# Substitutions in a minibinder against a Flavobacterium NAD-binding domain protein

The target is an aspartate/homoserine dehydrogenase NAD-binding domain-containing protein from Flavobacterium.

Target sequence: MSVTKINLVLFGIGNVGSAFINQVIKQQQSLLQEKNIELVFAIITNSTLAFFEREGQKNRWDADFTKSPAPFTIQNIIDYSKEAELENLIAIDATTSAEIVNSYDLLLENNFDILSVNSNSTIQEPEVTPVNLINQIIQIAEHYETQKRQIA

Starting binder sequence: SKEQKKLAEELEYLGFGFIFPVANRINYEEAAKLAKKALEIVEKLKSFPDLVRQVLNLIISIYEILIEQGKNVEKYKKIVEKAKKLKEKFQ

Here is the predicted structure of the unmutated complex.
Amino acid sequence: MSVTKINLVLFGIGNVGSAFINQVIKQQQSLLQEKNIELVFAIITNSTLAFFEREGQKNRWDADFTKSPAPFTIQNIIDYSKEAELENLIAIDATTSAEIVNSYDLLLENNFDILSVNSNSTIQEPEVTPVNLINQIIQIAEHYETQKRQIA
Amino acid sequence: SKEQKKLAEELEYLGFGFIFPVANRINYEEAAKLAKKALEIVEKLKSFPDLVRQVLNLIISIYEILIEQGKNVEKYKKIVEKAKKLKEKFQ
Repeated sequence: MSVTKINLVLFGIGNVGSAFINQVIKQQQSLLQEKNIELVFAIITNSTLAFFEREGQKNRWDADFTKSPAPFTIQNIIDYSKEAELENLIAIDATTSAEIVNSYDLLLENNFDILSVNSNSTIQEPEVTPVNLINQIIQIAEHYETQKRQIA
Repeated sequence: SKEQKKLAEELEYLGFGFIFPVANRINYEEAAKLAKKALEIVEKLKSFPDLVRQVLNLIISIYEILIEQGKNVEKYKKIVEKAKKLKEKFQ
């Protein structure tokens, strides 16, 4: 059984986004062990900054703050996803930004799936809990695995 | 103030630029070591309630996972209680 790696891209680390982060961290090991699904946050953002999961150094807290996050733009997100050759991309929109909703088509064109809890979106999820979002991510991951087997 | 704003920036970068990525790679013990530094910064902060709560929630989650794994349970329980009390100060 191969492991399905899911690259999560989280827009917004307010109350909803931070709760989602915490729930994913709590469930990562069980999802990997029990379902062969590896959930990894590739990117998280606030309104101005994007934090990229690059090659992290465990004990470099005091080493170099100049390698800080980049300004948050949708193009920076897409550019990073291509540079890092990320697959199985799921964007979670936990913002209240209409501007980010206007970028959904561009994200879809660049191979992102989207789960939205943004009230400005016509594709918003009707129930906004971290557990429900993770259950939807699991369903998407299972579809990725089914598609991979059909191609092979 | 300038000093408070600089401390908040350091907390944000430490929390989301270092602690979170390390925990995201399922290295909770190393993330917990970095979290000690973040707690020291929170003790010096007088404001920035949203940032402080977000970082403290992450830190608490990491320590609670380690407690569940049976690692340094009594020590980490004390840290979790300290972090929860700090979070209450930032409504």

Every structure and every effect on binding described here comes from computation, with no laboratory measurement behind it.

## Trial 1: E12V/F18I

E12V/F18I, in binder helix 1, is predicted to be deleterious relative to the starting design. V12 still rests against target F51 but cannot make the glutamate's hydrogen bond to target N46, while I18 keeps target W61 and adds F65. The missing bond may be the cost, though the two substitutions are not separated. The starting design remains the current lead.

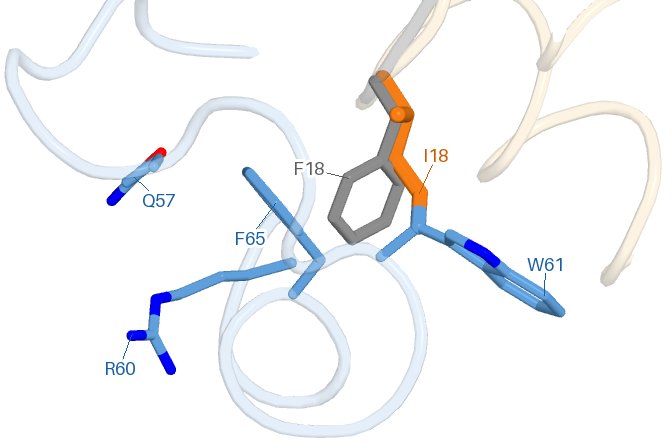
F18I near target Q57, R60, W61 and F65, with the old side chain gray, the new one orange and target residues blue. In every panel, a dashed line is a polar contact in that particular model; the text follows the consensus of the predictions, so the two can differ.

## Trial 2: L34Q

L34Q, in helix 2, is predicted to be neutral and is not kept. The leucine only grazes target W61 and the glutamine finds no lasting partner, so there seems to be little at stake here.

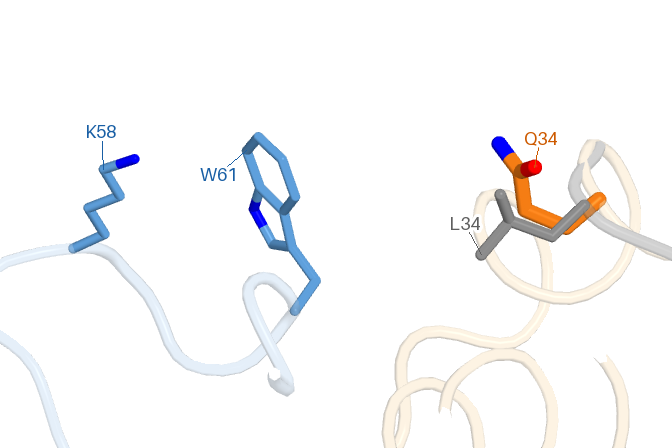
L34Q beside target K58 and W61.

## Trial 3: F20Y/L34F

The prediction for F20Y/L34F is deleterious, and the pair is dropped. Binder F20, in helix 1, sits among target I21, I25, F41 and I44, a hydrophobic patch that may suit a tyrosine hydroxyl poorly. The variant cannot be placed reliably on the target, however, so this is conjecture, and L34F could contribute.

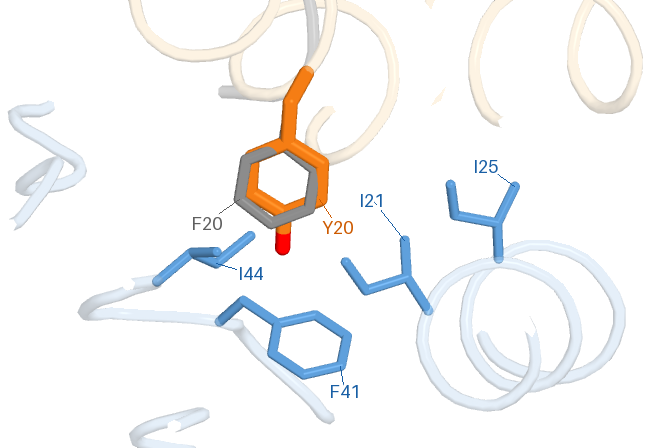
F20Y among target I21, I25, F41 and I44.

## Trial 4: F20I/N27Y/S61H

Together, F20I/N27Y/S61H are predicted to be deleterious. The binder shifts, with I20 leaving target I21 and I25 and reaching I43, F51 and E53. Loop residue Y27 picks up target W61, but H61 in helix 3 loses the serine's hydrogen bond to target N22.

Binder N24 also loses its bonds to target Q28, and binder R25 its salt bridge to target E53. The new packing apparently fails to repay these polar losses, and the current lead stands.

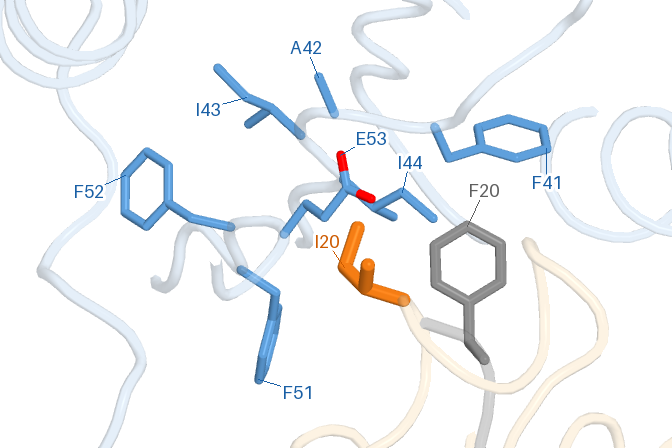
F20I with target F41, I43, I44, F51 and E53.

## Trial 5: F16W

F16W, in helix 1, is predicted to be strongly beneficial. The tryptophan retains the phenylalanine's contacts with target I13, I44 and F51 and extends to I21. Its larger ring probably fills this hydrophobic surface more completely, alongside binder F20. As the only substitution, it takes the credit, and the variant becomes the current lead.

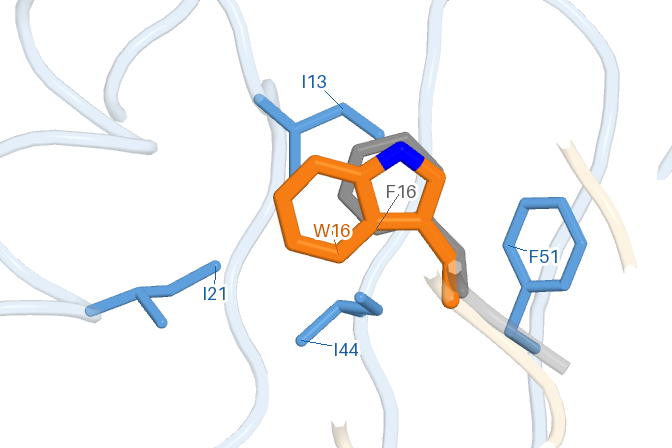
F16W among target I13, I21, I44 and F51.

## Trial 6: L58T

L58T, in helix 3, is predicted to be strongly deleterious and is discarded. Both side chains merely brush target N22 and I25, so local contacts do not explain the drop. The effect may be indirect: despite new hydrogen bonds elsewhere, target Q28 loses its backbone hydrogen bond with binder N24 and its packing with binder I26.

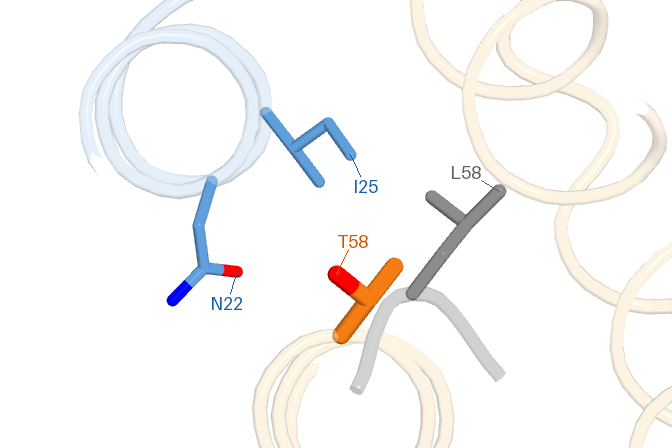
L58T next to target N22 and I25.

## Trial 7: F20A/A23Y

For F20A/A23Y, both in helix 1, the prediction is strongly deleterious. Alanine gives up nearly all of F20's hydrophobic packing, leaving a faint contact with target I44. Y23 lies against target I25, but binder N24 loses backbone hydrogen bonds with target Q28 and F41. An emptied patch and crowding by the tyrosine are both plausible causes. Neither substitution is kept.

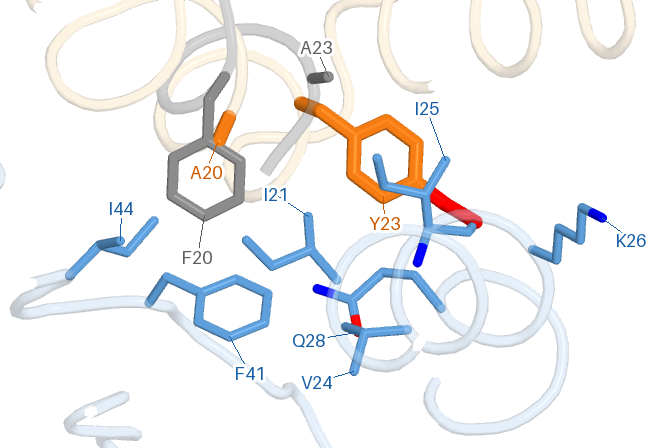
F20A/A23Y with target I21, I25, Q28, F41 and I44.

## Trial 8: F18L/A23L

F18L/A23L is predicted to be strongly deleterious, leaving the current lead unchanged. Beforehand, binder F18 lies against target R60, W61 and F65, and binder A23 just reaches target I25 and Q28. The variant has no dependable bound structure. Leucine may lack the flat face useful at position 18 or be too bulky at 23.

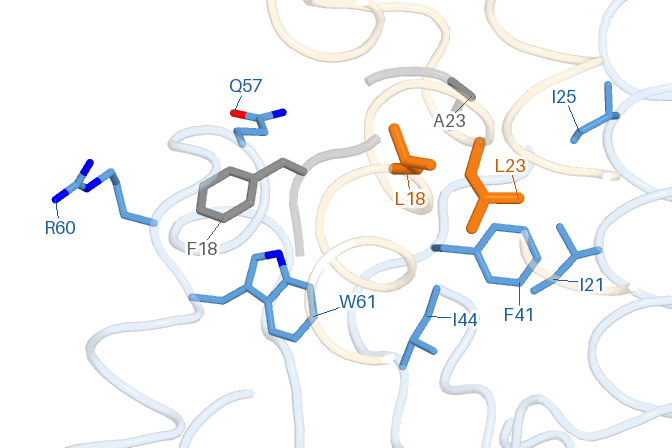
F18L/A23L with target I21, I25, F41, I44, R60 and W61.

## Trial 9: Y13V/S61N

Y13V/S61N is predicted to be beneficial, and both substitutions join the current lead. In helix 1, V13 keeps target F65 and P69 but gives up F51 and S68. In helix 3, where the serine now only skims target N22 and K26, the longer asparagine packs against both and hydrogen bonds to the N22 backbone.

Binder W16 also gains target S18, and binder Q54 bonds to target N15. The asparagine's reach is an attractive explanation, but the smaller valine could also let the helix settle differently.

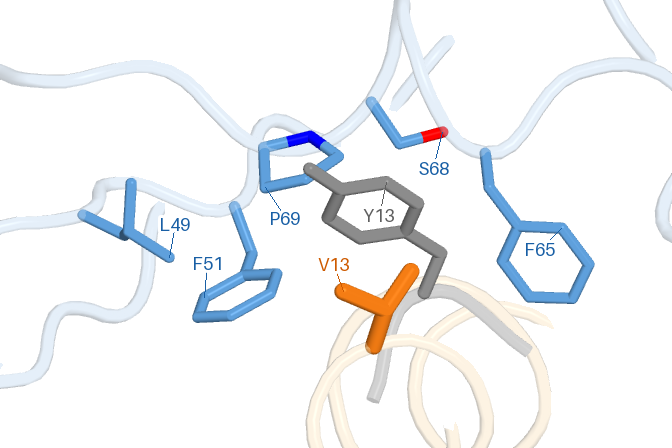
Y13V near target L49, F51, F65, S68 and P69.

## Trial 10: E12Y/F18E/F20M

The helix 1 combination E12Y/F18E/F20M is predicted to be strongly deleterious and is set aside. It replaces the glutamate bonded to target N46, puts a charge where a ring met target W61 and F65, and swaps binder F20 for a flexible chain. Any of these could hurt, and the variant's placement is too uncertain to say which does.

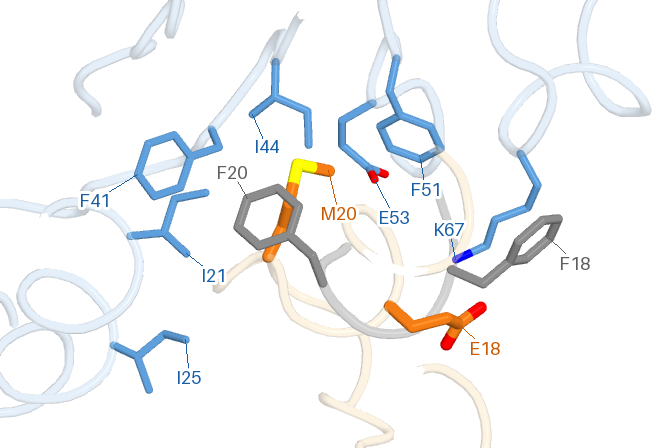
F18E/F20M with target I21, I25, F41, I44, F51, E53 and K67.

## Trial 11: P21T/R25A/L58F

P21T/R25A/L58F is predicted to be strongly deleterious. In helix 1, positions 21 and 25 both lose target W61, and alanine cannot reproduce the arginine's salt bridge to target E53 or its bond to the target R54 backbone. F58 meets target S18 in a shifted complex, where binder W16 and F20 both leave target I21. Lost polar anchoring and displaced aromatics probably share the blame. The current lead stays.

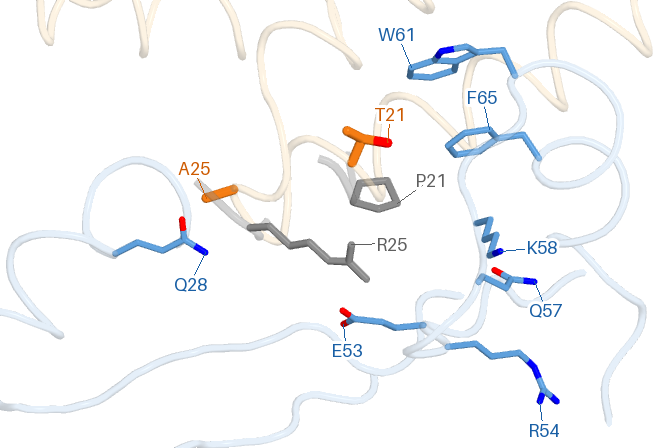
P21T/R25A with target Q28, E53, R54 and W61.

## Trial 12: V22A/I26M/N27R

The prediction for V22A/I26M/N27R is beneficial, and all three are carried forward. In the loop after helix 1, M26 touches target Q28 and Q29, where isoleucine reached only Q29. A22 gives up target W61, and R27, like the asparagine before it, has no stable partner.

Binder F18, A23 and Y28 gain packing with target N59, I25 and Q29, respectively. The long, unbranched methionine may fit the target helix better, although its effect is not isolated.

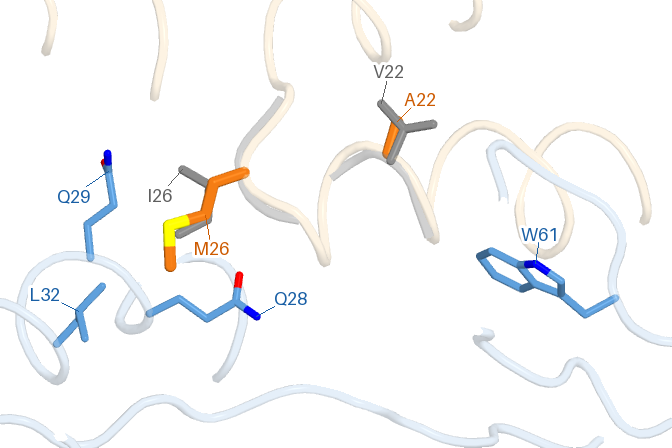
V22A/I26M with target Q28, Q29, L32 and W61.

## Trial 13: K85R

K85R, in helix 4, is predicted to be neutral and is not adopted. The positive charge is conserved and neither side chain engages the target. Binder F18 loses target N59 at no evident cost.

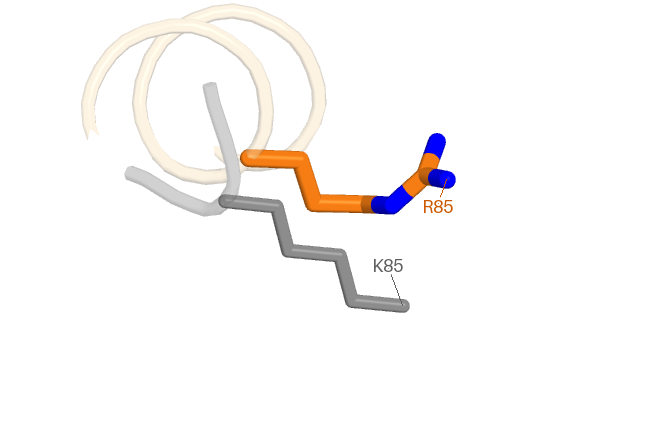
K85R, with no target residue close enough to draw.

## Trial 14: V13M

V13M comes out neutral in the prediction, so valine stays. In the current lead, V13 no longer holds a steady contact, whereas methionine reaches target F51. Binder W16 already covers that residue, which may be why the extra contact adds so little.

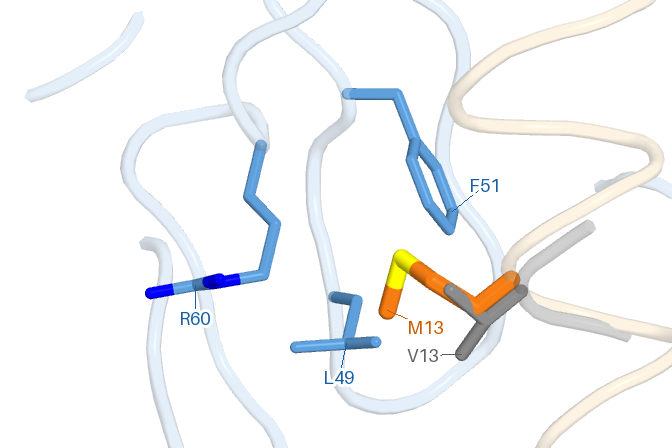
V13M near target L49, F51 and R60.

## Trial 15: W16L/P21H/Y28L

W16L/P21H/Y28L is predicted to be strongly deleterious and is rejected. L16 holds target I13, I44 and F51 but falls short of S18 and I21. H21 gains target F52 and E53, while L28 in helix 2 loses target Q29, as does binder Q69. Given the F16W result, losing the tryptophan is a likely contributor, though the other substitutions may matter too.

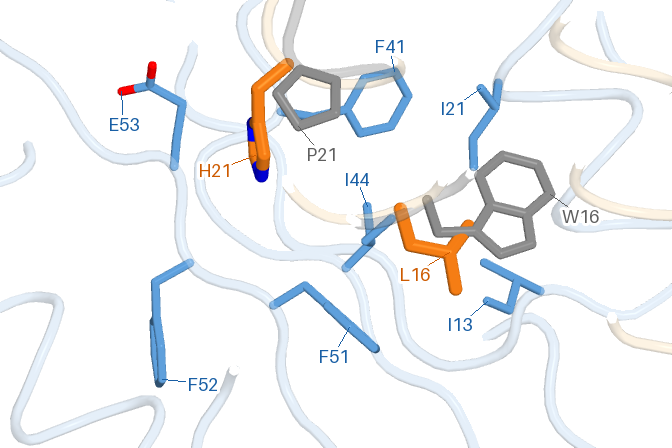
W16L/P21H with target I13, I21, I44, F51, F52 and E53.

## Trial 16: E9K/E12F

E9K/E12F, in helix 1, is predicted to be neutral, and the current lead is retained. Position 9 has no persistent target contact with either charge. F12 trades the hydrogen bond to target N46 for packing against target I13 and N46, which may be a roughly even exchange. Binder Y28 gains a hydrogen bond to target Q28 as binder N24 loses one.

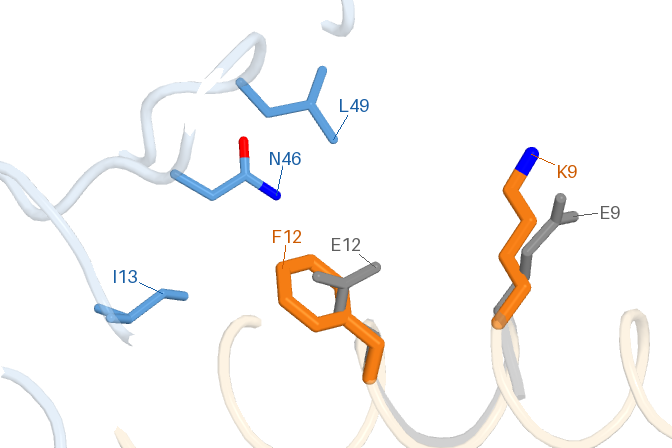
E9K/E12F near target I13, N46 and L49.

## The resulting design and what the target favors

The best design is the one from trial 12. It carries Y13V/F16W/V22A/I26M/N27R/S61N, has a confidently modelled interface, and is predicted to bind far better than the start.

Final sequence: SKEQKKLAEELEVLGWGFIFPAANRMRYEEAAKLAKKALEIVEKLKSFPDLVRQVLNLIINIYEILIEQGKNVEKYKKIVEKAKKLKEKFQ

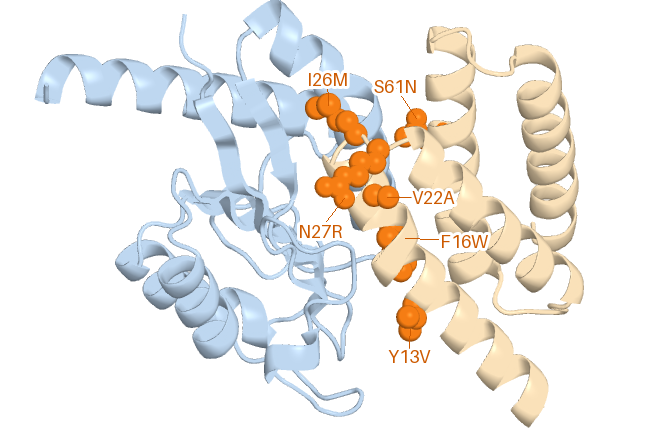
The final complex, with the target pale blue, the binder pale orange and side chains that differ from the start as orange spheres.

The predictions chiefly favor large aromatics on helix 1, covering target I13, I21, I25, F41, I44 and F51. Tryptophan at binder position 16 is the clearest gain. Phenylalanine is favored at 20, and at 18 beside target N59 and R60: every replacement of either fares worse, although always in combination with other substitutions.

Around this core, the favored design has polar side chains with specific partners. Binder N24 bonds to target Q28 and the F41 backbone, binder R25 pairs with target E53, and binder Q54, N61 and Q69 bond to target N15, N22 and Q29, respectively. Binder M26 and Y28 supply packing around target Q29. Position 12 appears to accept either glutamate or phenylalanine against target N46.

The predictions argue against shrinking the core aromatics, removing binder R25, enlarging binder A23 or replacing binder L58, which matters despite its slight contact. Substitutions at positions with little target contact, such as L34Q and K85R, can leave predicted binding unchanged, and new peripheral contacts do not appear to compensate for displacing the core.